Substitutions in a minibinder against an L,D-TPase domain

The binder covers a surface made mostly of loops, where acidic side chains and arginines lie among glycines, prolines and a few aromatic rings. This surface belongs to an L,D-TPase catalytic domain-containing protein from Alphaproteobacteria. All structures and binding outcomes here are computational estimates, and none has been measured.

Target sequence: MRRTPPARLKTLRVLSRPADRARGWLIAGPLRIACALGPAGILRDKREGDGGTPAGRFEILWAYYRPERKRPVAGGVRHLPMARDQAWCEDPASGRYNRPIRLRAVGRPDANFVDRMWRDDALYDLTFVLDYNYRRRCKGRGSAIFFHLARPGLTPTAGCVAIAAADMRRLAPRLARGAHMWIG

Starting binder, 71 residues: DLVDTAIEYARQHPEYFASPEDQEAFIRLLHALEGDPARARFIIKQWYRLGLSDPASRREFGRMVRRALAQ

Predicted complex (target, then binder):
Amino acid sequence: MRRTPPARLKTLRVLSRPADRARGWLIAGPLRIACALGPAGILRDKREGDGGTPAGRFEILWAYYRPERKRPVAGGVRHLPMARDQAWCEDPASGRYNRPIRLRAVGRPDANFVDRMWRDDALYDLTFVLDYNYRRRCKGRGSAIFFHLARPGLTPTAGCVAIAAADMRRLAPRLARGAHMWIG
Amino acid sequence: DLVDTAIEYARQHPEYFASPEDQEAFIRLLHALEGDPARARFIIKQWYRLGLSDPASRREFGRMVRRALAQ
Repeated sequence: MRRTPPARLKTLRVLSRPADRARGWLIAGPLRIACALGPAGILRDKREGDGGTPAGRFEILWAYYRPERKRPVAGGVRHLPMARDQAWCEDPASGRYNRPIRLRAVGRPDANFVDRMWRDDALYDLTFVLDYNYRRRCKGRGSAIFFHLARPGLTPTAGCVAIAAADMRRLAPRLARGAHMWIG
Repeated sequence: DLVDTAIEYARQHPEYFASPEDQEAFIRLLHALEGDPARARFIIKQWYRLGLSDPASRREFGRMVRRALAQ
């Protein structure tokens, strides 16, 4: 017999902590989850490379998962298997700024300011893409803002929002289609 | 500023580098990139992604820094 599934969540709220701007609370219905943020904390006027987590309301667009480590999570957000050469372009001068790319197509990745997403650690084993500067791009305002797994001790991200793997296992199946993250 | 904040954090956290030599090289690179703040910010961003992770990632970051200094 199957249990009645928990109610789906449309809104995640992220608030910084007063004593440590690189850490916050992620509020997801009844859950209050510790999270890691960028070292500059939550910023209203984020720029590329400023170490800030952007303030605002961002749709959760889709997720990547490591297919050899994870199965697609049941829930409303689309999951795509990550390829071994999956990356994200962070070069403000590129026509591919703030877009997924494949490293075999780029040629010289160190010249293009890229985030290589097939990591040796577990951080991107499940990673949700947020609609920060994605649908409408302003070059230089920041790129590659994800919601992913945290390191032990919730050490700072480069600007993403990160939570512990145990917390993500509880949360991810509950995300509704069209769920969004409200930061700040 | 962001570079000064990263240098201070790096000095407080030698465990985020593969060696003391790599820590010093990172700080030297950021100073050398004073005229190229976009490149400095990229290096800091990569440090948060690689140096704060596992030992293999720390070694990868160290190689990135050494290559950048050799240029």

The binder meets the target mainly through helix 3 and the loop after it, with some contact from helix 1. Each candidate is made from the best design so far and compared with it.

1. Is predicted binding tighter, looser or the same with Ser53 to Glu, in the binder's loop? Result: Looser. Serine hydrogen-bonds to target Asp121, whereas glutamate forms a salt bridge with target Arg151 and a hydrogen bond with Thr155. Binder Tyr48 and Arg49 each lose a backbone hydrogen bond, which may outweigh the new pairing. Ser53 stays.

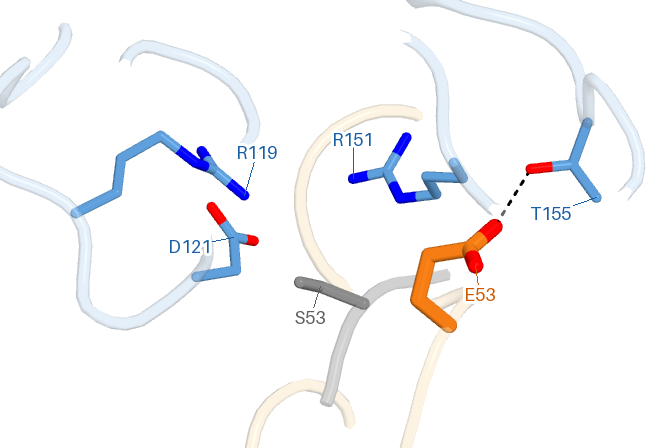
Ser53 to Glu, with the old side chain gray, the new one orange, and target Asp121, Arg151 and Thr155 blue. These views use one predicted model apiece and draw its polar contacts as dashes; the description keeps to bonds found in a majority of the models.

2. If built, would a candidate with Arg49 to Thr in helix 3 be expected to beat the starting design? Result: Probably not; it would fall short. Arginine forms salt bridges with target Glu90 and Asp115. Short, neutral threonine keeps only a backbone hydrogen bond to target Arg151, so lost charge pairing is the likely cost.

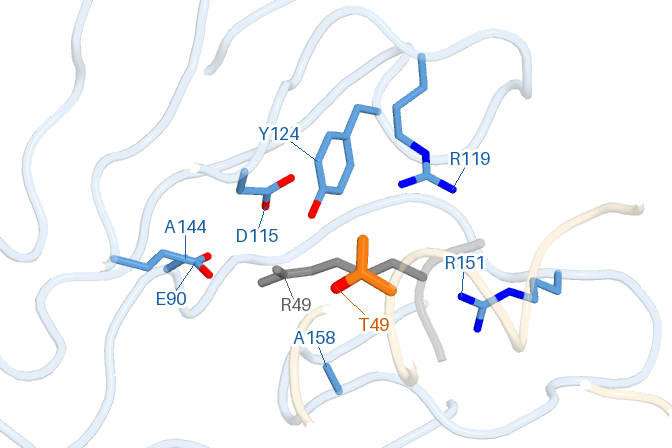
Arg49 to Thr, beside target Glu90, Asp115 and Arg151.

3. Would Leu52 to Pro, in the loop, make predicted binding worse or better? Result: Better. Both residues rest against target Arg151, and proline gives up a backbone hydrogen bond to it, so the contacts do not explain the gain. Proline's ring may steady the loop by restricting its backbone. Pro52 is carried forward.

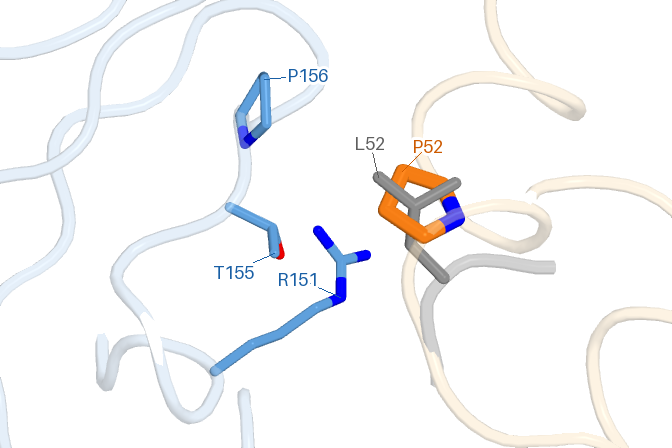
Leu52 to Pro, near target Arg151, Thr155 and Pro156.

4. Does computed binding rise after Tyr16 to Phe, in a loop, together with Lys45 to Asp in helix 3? Result: No, it falls. Tyr16 only grazes target Thr155 and Pro156, and phenylalanine makes no lasting contact. Lys45 forms salt bridges with target Glu48 and Glu90, while aspartate puts a negative charge beside both. Repulsion is a plausible cause, though the two substitutions are not separated.

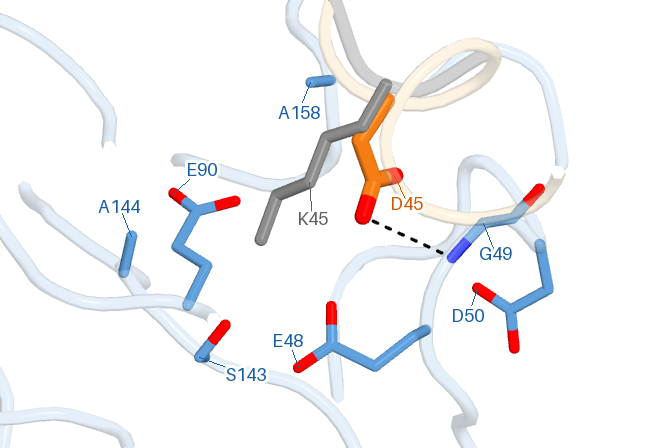
Lys45 to Asp, beside target Glu48, Gly49 and Glu90.

5. What is the verdict on Ser53 to Gly: tighter, looser or unchanged predicted binding? Result: Tighter. The hydrogen bond to target Asp121 goes, and glycine merely brushes target Arg151. However, binder Asp54 no longer sits near the like-charged target Asp121. Glycine's flexibility may let the loop ease that repulsion. Gly53 joins Pro52 in the best design so far.

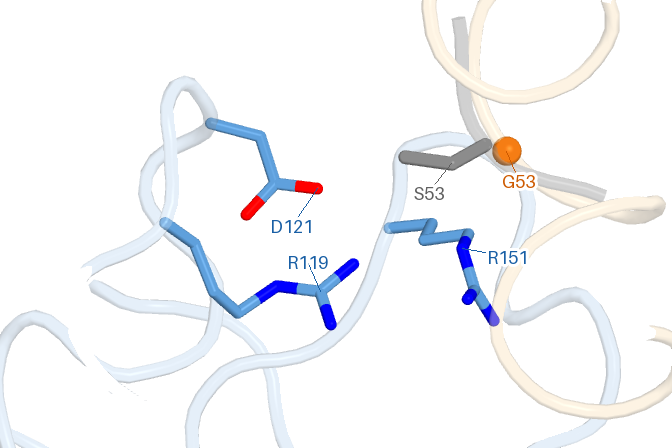
Ser53 to Gly, with target Arg119, Asp121 and Arg151.

6. Would changing Pro52 back to Leu be expected to outdo the best design so far? Result: Probably not; it would lag behind. Proline's backbone now hydrogen-bonds to target Thr155. Leucine bonds to target Arg151 instead and leans on Pro156. Proline thus beats leucine with either serine or glycine next door, suggesting that loop shape matters. Pro52 stays.

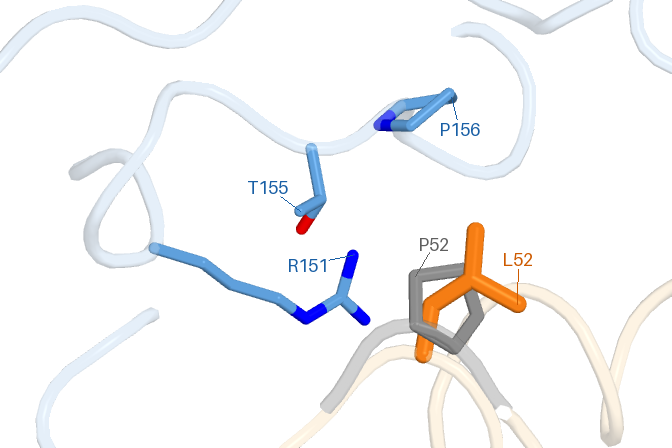
Pro52 to Leu, near target Arg151, Thr155 and Pro156.

7. Would Thr5 to Phe, in helix 1, leave modelled binding worse or better? Result: Much worse. Threonine has no consistent target contact. The phenylalanine ring settles against target Pro39, while binder Tyr9 loses its contact there and binder Tyr48 loses touch with target Gly51. The added bulk seems to disturb its neighbours' packing.

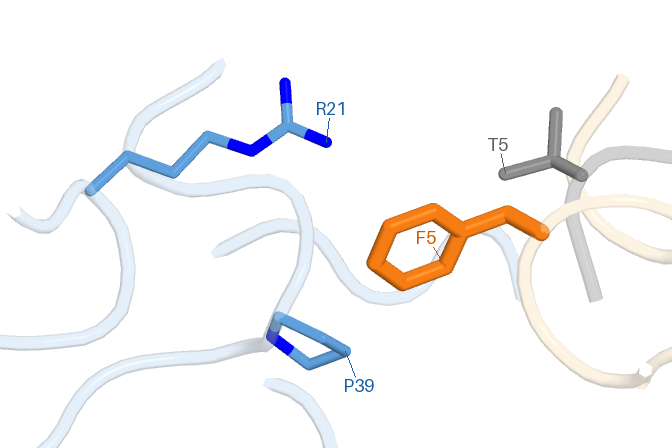
Thr5 to Phe, with target Arg21 and Pro39.

8. Does predicted affinity go up after Tyr48 to Ala in helix 3? Result: No, it falls sharply. Tyrosine lies against target Pro39, Gly51 and Ala158, compact residues that can accommodate a broad ring. With alanine, the binder cannot be placed reliably on the target, which suggests that the ring is an anchor.

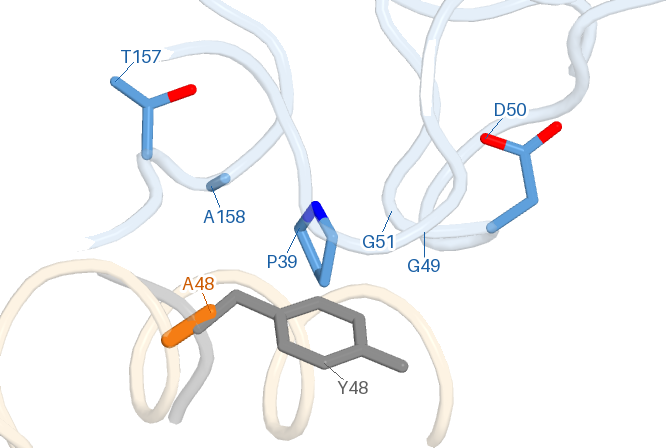
Tyr48 to Ala, beside target Pro39, Gly51 and Ala158.

9. Is computed binding tighter, looser or the same with Tyr48 to Lys? Result: Far looser. Again, no dependable binding arrangement emerges. Lysine is long, but also flexible and charged, so length alone apparently cannot replace the flat ring against target Pro39, Gly51 and Ala158. Tyr48 stays.

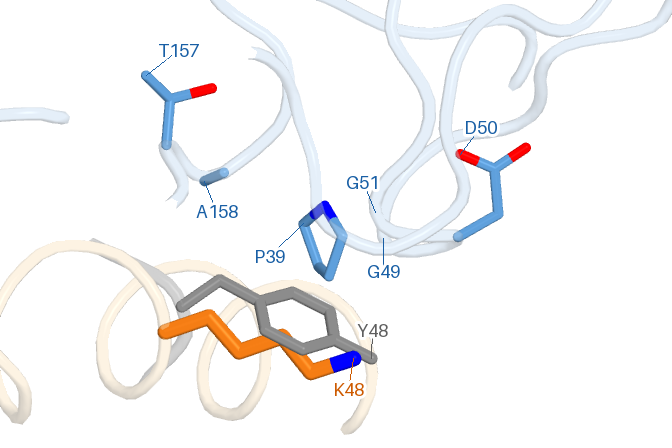
Tyr48 to Lys, beside target Pro39, Gly51 and Ala158.

10. If made, would a Lys45 to Tyr candidate be expected to bind better than the best design so far? Result: Probably not; it would fall far short. Tyrosine touches target Gly49, Glu90 and Ala158 and hydrogen-bonds to Glu90, but the salt bridges to target Glu48 and Glu90 disappear. Neutral contacts seem a poor exchange for positive charge at this acidic site.

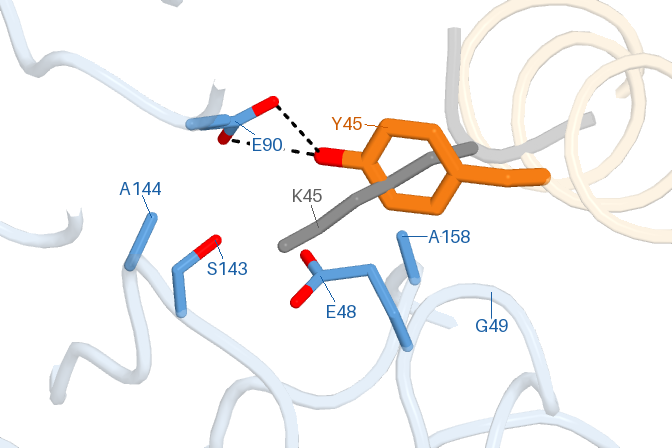
Lys45 to Tyr, with target Glu48, Gly49, Glu90 and Ala158.

11. Would Pro52 to Asp make the binder's predicted hold worse or better? Result: Much worse. Aspartate replaces proline's backbone bond to target Thr155 with a side-chain one, and its backbone bonds to target Arg151. Meanwhile, binder Asp54 is again near target Asp121, and binder Tyr9 and Arg39 lose packing contacts. A less constrained, more acidic loop may seat the binder poorly.

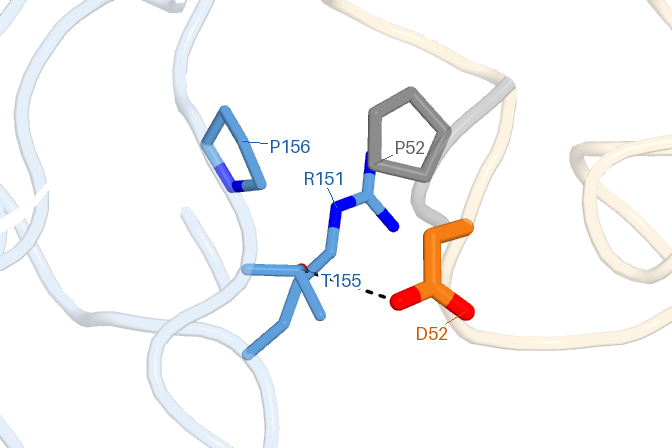
Pro52 to Asp, near target Arg151, Thr155 and Pro156.

12. Does modelled binding rise after Leu2 to Asn in helix 1 plus Gln46 to Tyr in helix 3? Result: No, it drops steeply. Leu2 rests on target Asp50; asparagine keeps that contact and adds a hydrogen bond to the backbone of target Gly49. Gln46 skims target Glu90 and Val114, while tyrosine finds no stable partner. Binder Tyr9, Arg39 and Lys45 lose some existing packing, but neither substitution can be blamed alone.

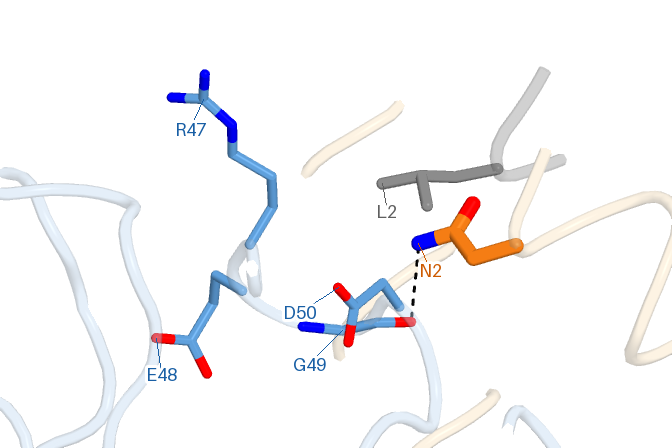
Leu2 to Asn, beside target Gly49 and Asp50.

13. What is the predicted verdict on Lys45 to Ser: tighter, looser or the same? Result: Looser. Serine hardly reaches the target, giving up the salt bridges to target Glu48 and Glu90 and a hydrogen bond to the backbone of Ser143. As with aspartate and tyrosine, the missing positive charge is a likely reason. Lys45 stays.

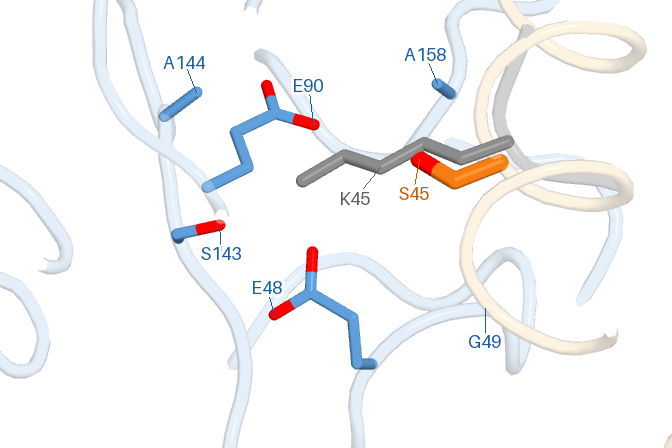
Lys45 to Ser, with target Glu48, Glu90 and Ser143.

14. Would Leu2 to Val, combined with Phe42 to Met in helix 3, be expected to beat the best design so far? Result: Most likely, yes. Valine contacts target Gly49 as well as Asp50. Phe42 lies against target Phe113 and Val114, whereas flexible methionine keeps Phe113 and reaches target Glu48 and Glu90. Binder Arg39 gains a salt bridge with target Asp110 and a hydrogen bond to Asn112, and binder Gln46 bonds to the backbone of target Ala111. The slimmer side chains may allow a closer fit, though their separate effects are unknown. Both are carried forward.

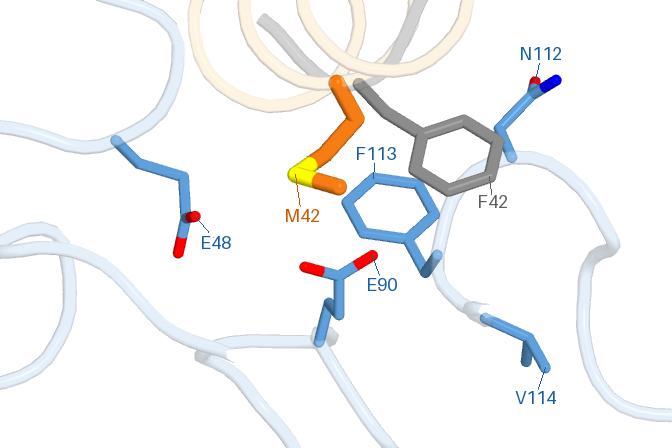
Phe42 to Met, among target Glu48, Glu90, Phe113 and Val114.

15. Would Met42 to Trp make computed binding worse or better? Result: Much worse. Tryptophan meets target Asn112 and Phe113 but lacks methionine's contacts with target Glu48 and Glu90. The salt bridge from binder Arg39 to target Asp110 also breaks, and binder Val2 and Tyr9 lose contacts. The large, rigid ring probably fits this space poorly.

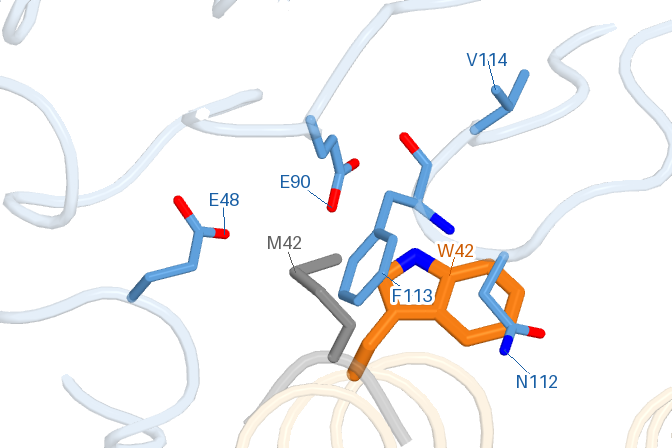
Met42 to Trp, among target Glu48, Glu90, Asn112 and Phe113.

16. Does predicted binding rise after Ile44 to His in helix 3? Result: No, it falls a long way. Isoleucine only brushes target Gly49, and histidine makes no persistent contact, so direct contacts explain little. Binder Tyr9 loses target Pro39 and binder Tyr48 loses target Gly51, hinting that the more polar ring alters how the helices sit.

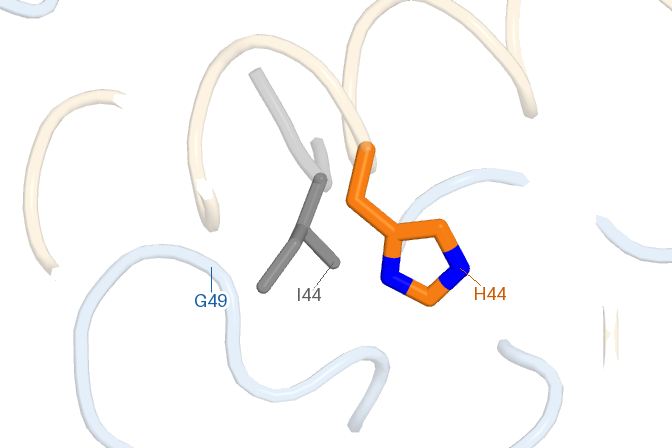
Ile44 to His, near target Gly49.

The best design overall is candidate 14, which carries Leu2 to Val, Phe42 to Met, Leu52 to Pro and Ser53 to Gly. It is predicted to bind far better than the starting design, and its interface is modelled with confidence.

Final sequence: DVVDTAIEYARQHPEYFASPEDQEAFIRLLHALEGDPARARMIIKQWYRLGPGDPASRREFGRMVRRALAQ

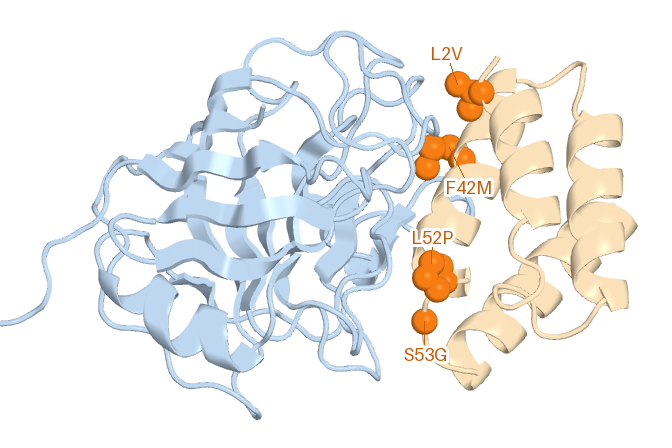
The whole final complex, with the target pale blue, the binder pale orange and the side chains that differ from the start as orange spheres.

The predictions favor a binder anchored by helix 3. It needs long, positive side chains at Lys45, facing target Glu48 and Glu90, and at Arg49, facing target Glu90 and Asp115. It also needs the ring of Tyr48 against target Pro39, Gly51 and Ala158. Binder Arg39 and Gln46 add polar contacts along target Asp110 to Val114, while binder Tyr9 rests on target Pro39.

Around these anchors, the predictions favor flexible Met42 together with small Val2, nonpolar Ile44, and Pro52 followed by Gly53 in the loop. They argue against bulky rings at binder positions 5 and 42, histidine at 44, acidic residues at 52 and 53, and losing the charge at 45 or 49 or the ring at 48. On this surface, a new contact is worth judging alongside the existing ones it disturbs.